Biochemist: The binder covers a mostly helical surface, with a few adjoining loops, on a DUF3303 domain-containing protein from Alphaproteobacteria.

The target sequence is: MLYHLKYVLYDDKKLAAQEYYKNMTQEERDGEFPEGVTKIARVHNSASGYGYVIVDAESHEKLHGFMMSWAPMCTFPQVEAMIDDEGLLKVI

The starting antibody Fv, numbered sequentially along each chain, is: VH: EVQLVQSGAEVKKPGESLKISCKGSGYNFGGYFLGWVRQMPGKGLEWMGIIHTFFDDPRYSPSFQGQVTISADKSISTAYLQWSSLKASDTAMYYCARVNPFKGAWALDIWGQGTMVTVSS VL: DIQMTQSPSTLSASVGDRVTITCRASQSVTDYFAWYQQRPGKAPKLLIYKVSSLESGVPSRFSGSGSGTEFTLTISSLQPDDFATYYCQHFDVDTFKATFGQGTKVEIK

In silico complex, binder last:
Amino acid sequence: MLYHLKYVLYDDKKLAAQEYYKNMTQEERDGEFPEGVTKIARVHNSASGYGYVIVDAESHEKLHGFMMSWAPMCTFPQVEAMIDDEGLLKVI
Amino acid sequence: EVQLVQSGAEVKKPGESLKISCKGSGYNFGGYFLGWVRQMPGKGLEWMGIIHTFFDDPRYSPSFQGQVTISADKSISTAYLQWSSLKASDTAMYYCARVNPFKGAWALDIWGQGTMVTVSS
Amino acid sequence: DIQMTQSPSTLSASVGDRVTITCRASQSVTDYFAWYQQRPGKAPKLLIYKVSSLESGVPSRFSGSGSGTEFTLTISSLQPDDFATYYCQHFDVDTFKATFGQGTKVEIK
Repeated sequence: MLYHLKYVLYDDKKLAAQEYYKNMTQEERDGEFPEGVTKIARVHNSASGYGYVIVDAESHEKLHGFMMSWAPMCTFPQVEAMIDDEGLLKVI
Repeated sequence: EVQLVQSGAEVKKPGESLKISCKGSGYNFGGYFLGWVRQMPGKGLEWMGIIHTFFDDPRYSPSFQGQVTISADKSISTAYLQWSSLKASDTAMYYCARVNPFKGAWALDIWGQGTMVTVSS
Repeated sequence: DIQMTQSPSTLSASVGDRVTITCRASQSVTDYFAWYQQRPGKAPKLLIYKVSSLESGVPSRFSGSGSGTEFTLTISSLQPDDFATYYCQHFDVDTFKATFGQGTKVEIK
């Protein structure tokens, strides 16, 4: 299932969150998305402290586990279920 | 080697304060959560709370809210558990454990050796 | 609150026996579910995470299964090192709370 997420860093956490991500090892970055959640795309507006993520998550519970791993530094004000072109053709 | 090393055993009297430590090495300490688990003599495992070690953001089990303070100092890769006023019922083994929300599926994948705290009147 | 109840509380077995430990949750839980081994005088050690995934370095004689309210740990052929206490545990990501079962002590017969 495809999801479009907006993350927004807390006002006082932007620099700390950037440092946190910079300090991740390659192994930790490779494992950032847990089993059952695949990154399709992620883009950041680092100046404004927000960004967008498109993921393929196998369940709502897996998606939520991913979001909660980041809960100390951000909120997710947008969590939207999406379909791709193939999925669209199946329902129209 | 990835490990958590806890401070040594403590013998205390009721009403005294105590701060015990858990130091991580061999991994990015600030990249993970760290949990505290109590084991009273001859009893099972009890969840006390968790902290995100980078953001120093503790969350407590309801039974321990207001009873203990959990904190972290990522600059020295160390987490702490502290009491302002110990009770005899605080006599237990205390474990720290790394909580891995990534490939570990929120499991406690690395454990400290434990700190025995004895509180006797 | 979710409660985790293990059965049996104590079990006696011989080397080579097949051992099954059951953990029952008071309500349905997710697959953020793990099993730990604690040898006498030692810290707990992760055996199984995500219901059925073996932690690195854990022998293949250990296996986990289940979903919803009922989970099992199986030791296919008990070895001398397996005499220990075993704990099930679920992690609730919404509340950042782990809940442990009361433990199952596996003793030599």

How do they meet?

Structural biologist: The heavy chain sets aromatic rings around target Tyr20 and Pro72 and hydrogen-bonds to target Glu28. The light chain covers target Glu61 to Met68 and reaches Glu35. All structures and outcomes here are computed, with no experiment behind them.

Biochemist: What does heavy p.Phe33Ile + heavy p.Phe102His + light p.Phe96Tyr do?

Structural biologist: Predicted affinity decreases sharply, and no reliable pose emerges. The original rings rest on target Pro72, Gly31 and Glu32, and Met68, respectively. No single substitution can be blamed.

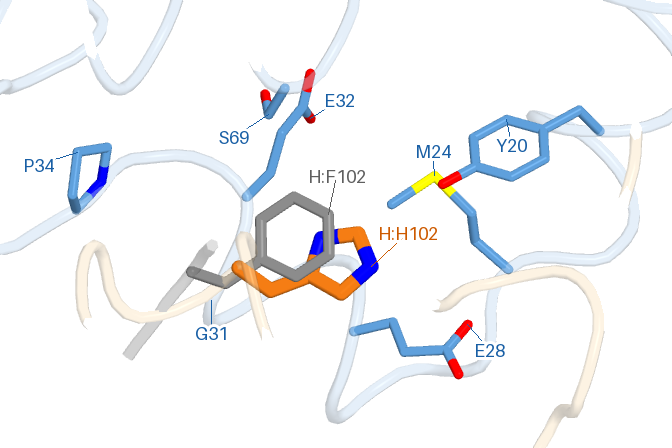
Heavy p.Phe102His near target Gly31 and Glu32, with the old side chain gray, the new one orange and target residues blue. These views use one predicted model apiece and draw its polar contacts as dashes; the description keeps to bonds found in a majority of the models.

Biochemist: And heavy p.Asn28Tyr + light p.Asp31Arg + light p.Tyr32Ala?

Structural biologist: The predicted effect is strongly negative, with placement uncertain. Heavy Asn28 normally hydrogen-bonds to target Glu28 and the Asn23 backbone, and light Tyr32 to the target Glu61 backbone. Light Asp31 pairs with target Lys62, which arginine might repel.

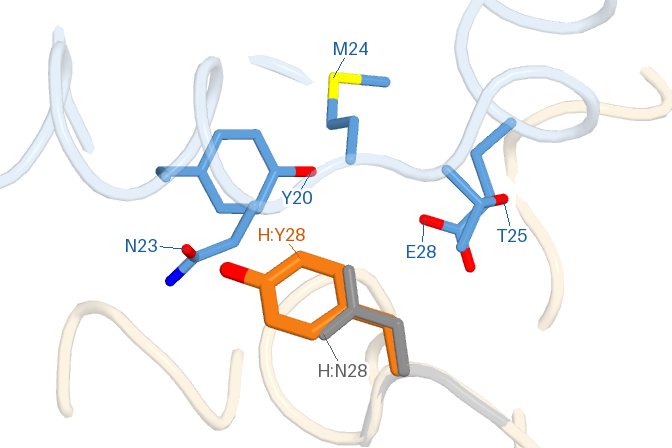
Heavy p.Asn28Tyr, overlaid on the earlier pose, near target Asn23 and Glu28.

Biochemist: What about heavy p.Tyr32Gln + heavy p.His52Gln + light p.Val93Gln?

Structural biologist: Predicted affinity decreases steeply, without a trustworthy pose. Flexible amides may be poor replacements for side chains lying against target Glu28, Tyr20 and Pro72, and Met68, respectively.

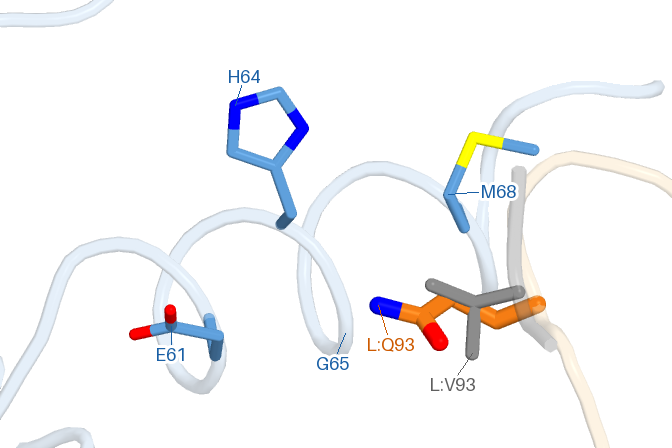
Light p.Val93Gln near target Gly65 and Met68.

Biochemist: Heavy p.Gly30Thr + p.Phe54Tyr + p.Asp57Tyr?

Structural biologist: The predicted effect is very negative, and the complex is unresolved. Heavy Gly30 and Asp57 only graze the target, whereas heavy Phe54 sits against target Ala16, Glu19 and Tyr20. The added bulk may not fit.

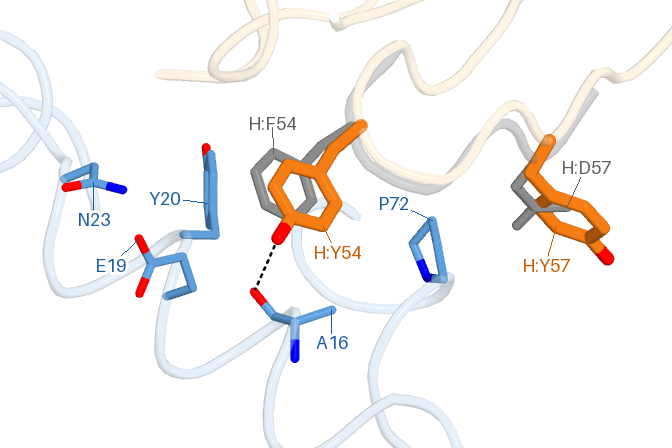
Heavy p.Phe54Tyr + p.Asp57Tyr near target Ala16, Glu19, Tyr20 and Pro72.

Biochemist: And heavy p.Phe54Leu alone?

Structural biologist: Predicted affinity decreases greatly, leaving no dependable pose. Leucine is hydrophobic too, so this stretch of helix seems to need phenylalanine's particular flat shape.

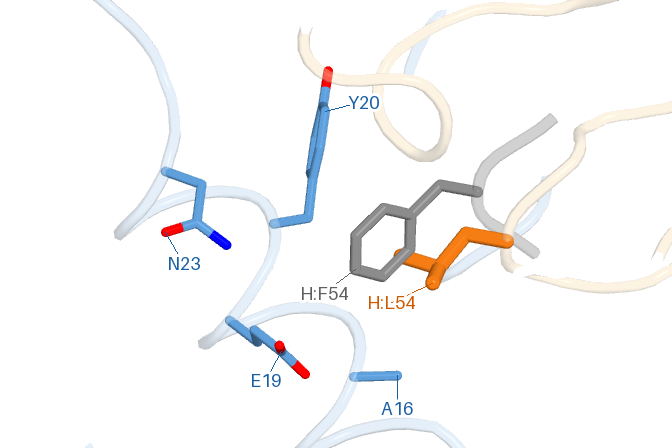
Heavy p.Phe54Leu near target Ala16, Glu19 and Tyr20.

Biochemist: Next door, heavy p.Phe55Trp?

Structural biologist: This mutant has a large negative predicted effect and cannot be placed reliably. Heavy Phe55 nestles among target Lys13, Ala16, Ala17, Tyr20, Pro72 and Met73, probably too snugly for a larger ring.

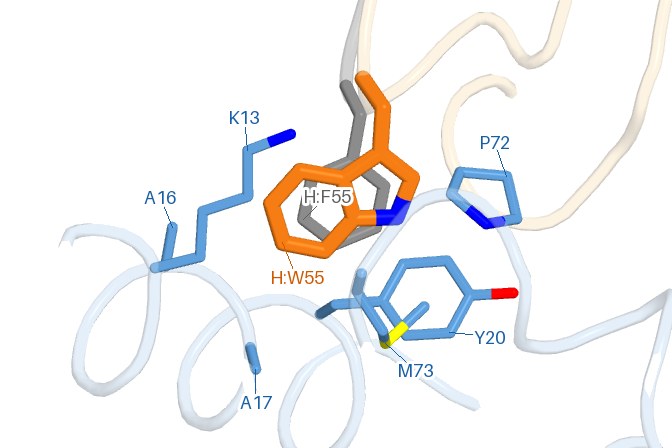
Heavy p.Phe55Trp among target Ala17, Tyr20, Pro72 and Met73.

Biochemist: What does heavy p.Gly31Ser do?

Structural biologist: Predicted affinity is essentially unchanged, so the start remains the running best. A backbone hydrogen bond to target Tyr20 gives way to a bond with target Glu28, while heavy Tyr32 stops packing there. It looks like an even trade.

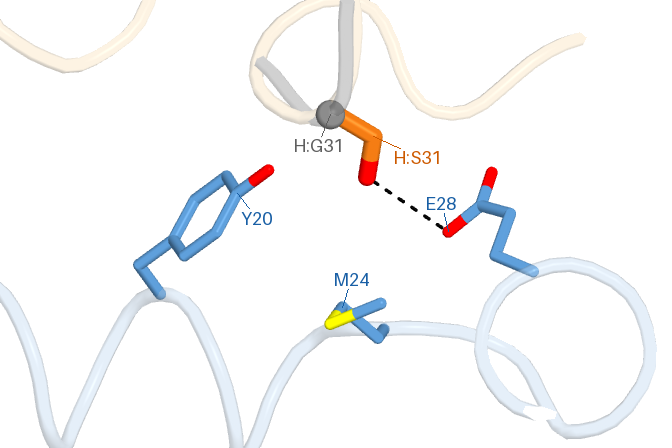
Heavy p.Gly31Ser near target Tyr20 and Glu28.

Biochemist: Heavy p.Gly31Tyr + p.Phe54Ser + p.Phe55Trp?

Structural biologist: Predicted affinity decreases heavily, with no credible pose. Both CDR-H2 phenylalanines beside target Tyr20 are replaced, and the tryptophan is already harmful alone, so we learn little about the other substitutions.

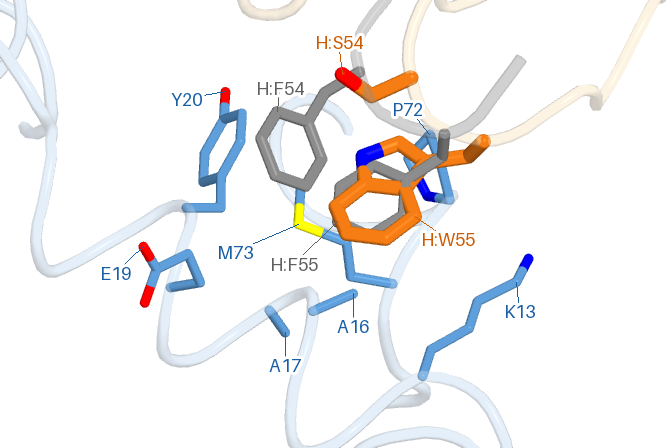
Heavy p.Phe54Ser + p.Phe55Trp near target Ala16, Tyr20 and Pro72.

Biochemist: And heavy p.Asn28Leu + heavy p.Phe102Ile + light p.Asp31Phe?

Structural biologist: The predicted effect is severely negative, and the pose is doubtful. Nonpolar side chains cannot reproduce heavy Asn28's hydrogen bonds or light Asp31's salt bridge, though the share of each substitution is unknown.

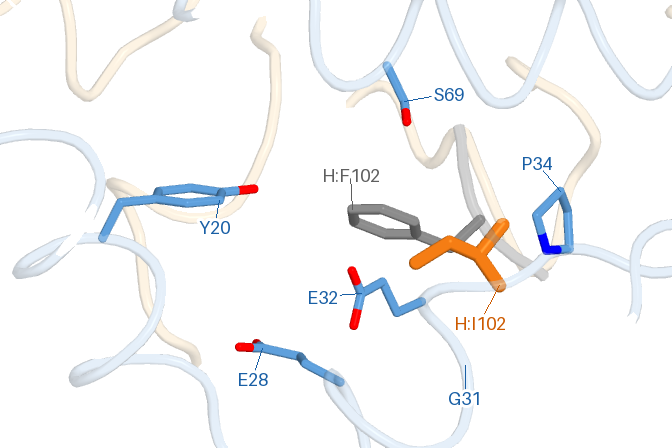
Heavy p.Phe102Ile, overlaid on the earlier pose, near target Gly31 and Glu32.

Biochemist: Light p.Val93Lys?

Structural biologist: Predicted affinity decreases markedly, again without a settled pose. Valine in CDR-L3 leans on target Met68, a greasy neighbour that presumably suits a long, charged side chain poorly.

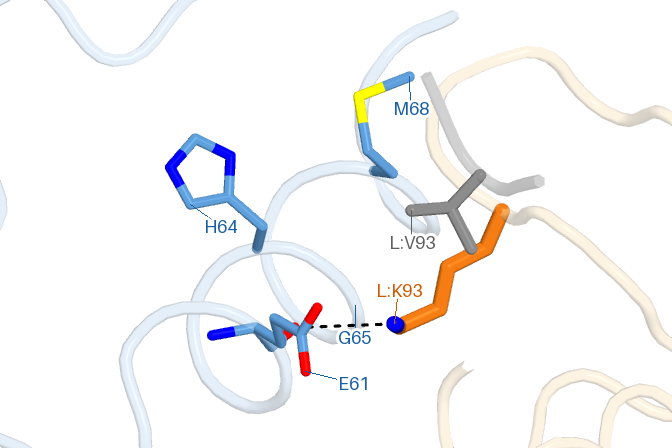
Light p.Val93Lys near target His64 and Met68.

Biochemist: Heavy p.Pro101His?

Structural biologist: Predicted affinity increases greatly, making this mutant the running best. Histidine packs against target Ser69 as proline does, and heavy Phe55 loses touch with target Lys13. Those contacts don't explain the gain; perhaps CDR-H3 settles differently without proline.

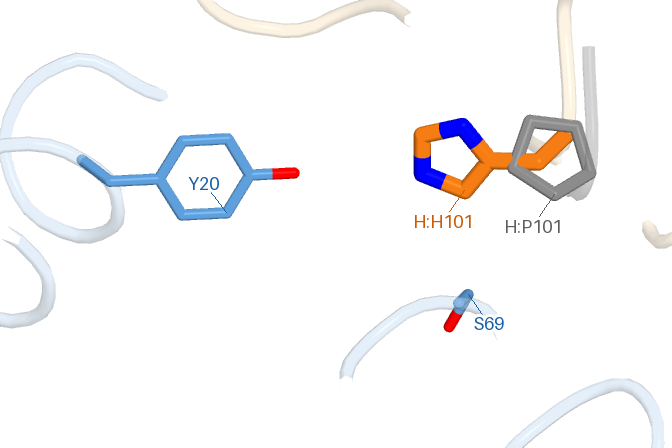
Heavy p.Pro101His near target Tyr20 and Ser69.

Biochemist: On that background, heavy p.Gly31Phe + light p.Asp92Gln + light p.Val93Ile?

Structural biologist: The predicted effect is strongly negative. The new ring reaches target Tyr20, Asn23, Met24 and Glu28, but heavy Asn28 loses its bond to target Asn23 and heavy Tyr32 releases target Glu28, suggesting crowding. Light Ile93 still meets target Met68, and light position 92 makes no lasting contact.

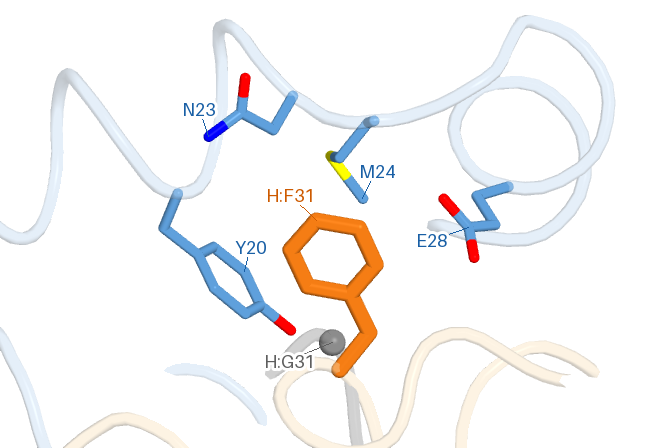
Heavy p.Gly31Phe among target Tyr20, Asn23, Met24 and Glu28.

Biochemist: What about heavy p.Pro58Thr + p.Phe102Tyr + p.Lys103Gly?

Structural biologist: Predicted affinity increases, and all three substitutions join the running best. Heavy Tyr102 adds a hydrogen bond to target Tyr20, keeping contact with target Glu28 and Gly31 but not Met24. Heavy Gly103 retains a backbone-to-backbone bond with target Gly31 and adds one with target Glu35, perhaps through glycine's flexibility. Heavy position 58 has no persistent contact. The credit cannot be divided.

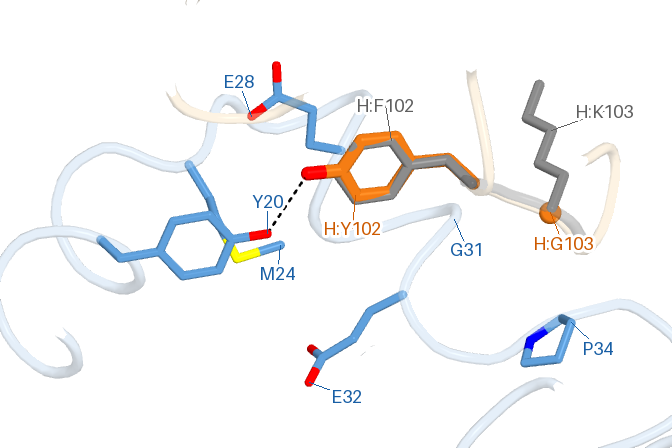
Heavy p.Phe102Tyr + p.Lys103Gly near target Tyr20, Glu28 and Gly31.

Biochemist: Then heavy p.Tyr102Leu?

Structural biologist: The predicted effect is neutral, and tyrosine stays. Leucine gives up the bond to target Tyr20 but lies against target Glu27, Glu28 and Gly31, so that bond appears dispensable.

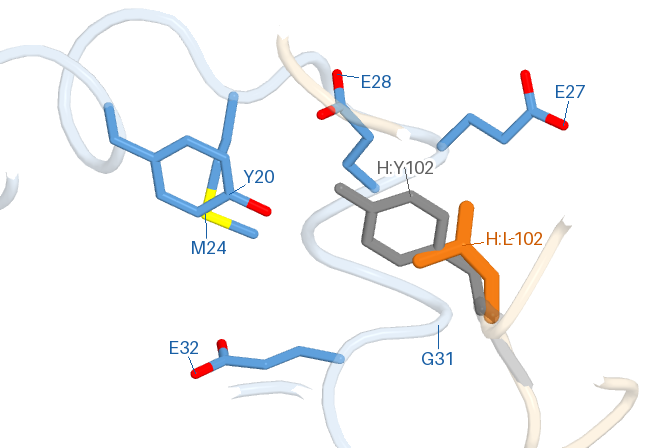
Heavy p.Tyr102Leu near target Glu27, Glu28 and Gly31.

Biochemist: Heavy p.Phe33Ile + heavy p.His101Thr + light p.Phe96Tyr?

Structural biologist: Predicted affinity decreases sharply. Heavy Ile33 misses target Pro72, and heavy Thr101 only brushes target Ser69. Heavy Gly103's bond to target Glu35 and light Asp31's salt bridge also disappear. These losses apparently outweigh new hydrogen bonds from light Tyr96 to the target Met68 backbone and from heavy Gly31 to target Tyr20.

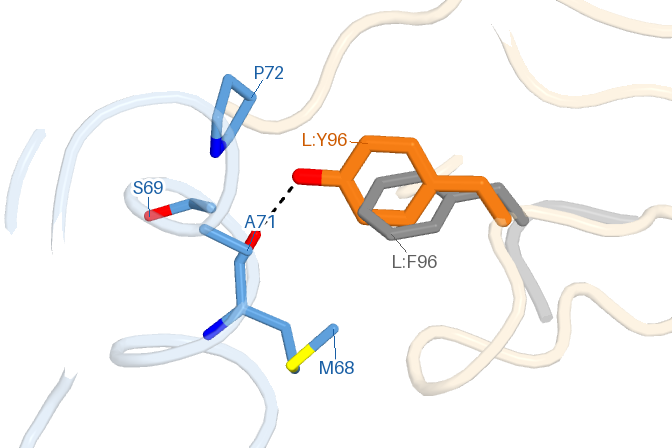
Light p.Phe96Tyr near target Met68 and Pro72.

Biochemist: Heavy p.Gly31Asn?

Structural biologist: Here the predicted effect is negative. Glycine now only skims target Tyr20, whereas asparagine packs against it and hydrogen-bonds to target Glu28. The added contacts don't account for the decline, although the space may be tight for anything beyond serine.

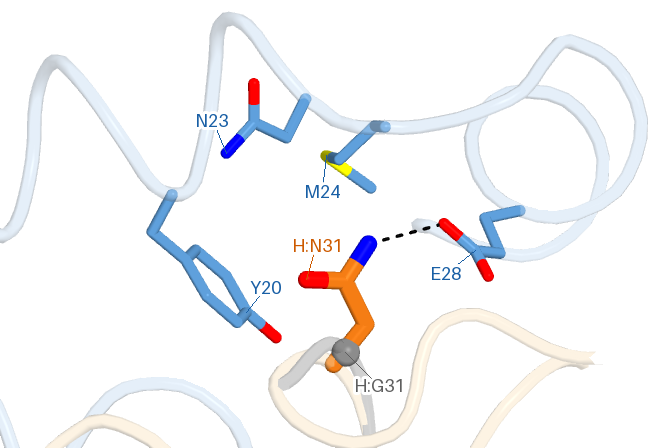
Heavy p.Gly31Asn near target Tyr20 and Glu28.

Biochemist: And heavy p.Gly103Val + light p.Tyr32Asn + light p.Val93Asp?

Structural biologist: Predicted affinity decreases a great deal. Heavy Val103 loses both backbone bonds, possibly because branching restricts the loop. Light Asn32 loses tyrosine's faint contact with target Glu61 and Gly65. Charged light Asp93 scarcely reaches target Met68, which heavy Trp106 also leaves.

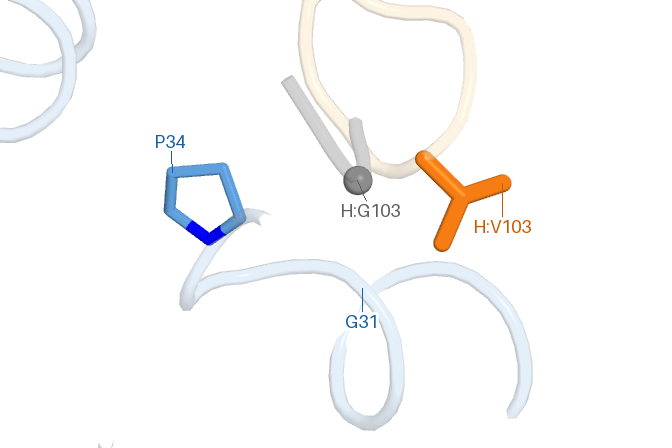
Heavy p.Gly103Val near target Gly31 and Pro34.

Biochemist: Which design comes out best overall?

Structural biologist: The one with heavy p.Pro58Thr + p.Pro101His + p.Phe102Tyr + p.Lys103Gly. Its modelled interface is confident, and its predicted affinity is far above the start's.

Its sequence is: VH: EVQLVQSGAEVKKPGESLKISCKGSGYNFGGYFLGWVRQMPGKGLEWMGIIHTFFDDTRYSPSFQGQVTISADKSISTAYLQWSSLKASDTAMYYCARVNHYGGAWALDIWGQGTMVTVSS VL: DIQMTQSPSTLSASVGDRVTITCRASQSVTDYFAWYQQRPGKAPKLLIYKVSSLESGVPSRFSGSGSGTEFTLTISSLQPDDFATYYCQHFDVDTFKATFGQGTKVEIK

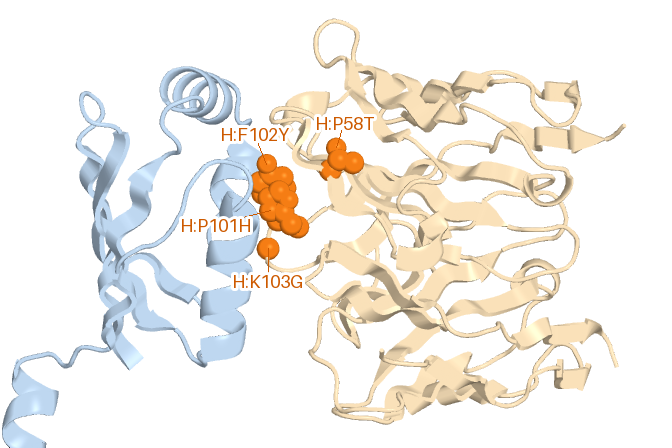
The final complex, with the target pale blue, the binder pale orange and side chains differing from the start as orange spheres.

Biochemist: So what does this target want from a binder?

Structural biologist: The predictions favor phenylalanines at heavy 54 and 55 on the patch around target Tyr20, and histidine at heavy 101 against target Ser69. Tyrosine or leucine serves at heavy 102, and the best design has glycine at heavy 103, bonding through its backbone.

It also keeps heavy Phe33 and His52 on target Pro72, and hydrophobic heavy Trp106, light Val93 and light Phe96 around target Met68. Heavy Asn28 and Tyr32 hydrogen-bond to target Glu28, while light Asp31 and Lys50 complement target Lys62 and Glu35. Most of these are never varied singly, so their individual importance is less certain.

The predictions argue against resizing heavy 54 or 55, placing a charge at light 93, or going larger than serine at heavy 31, even when that adds contacts.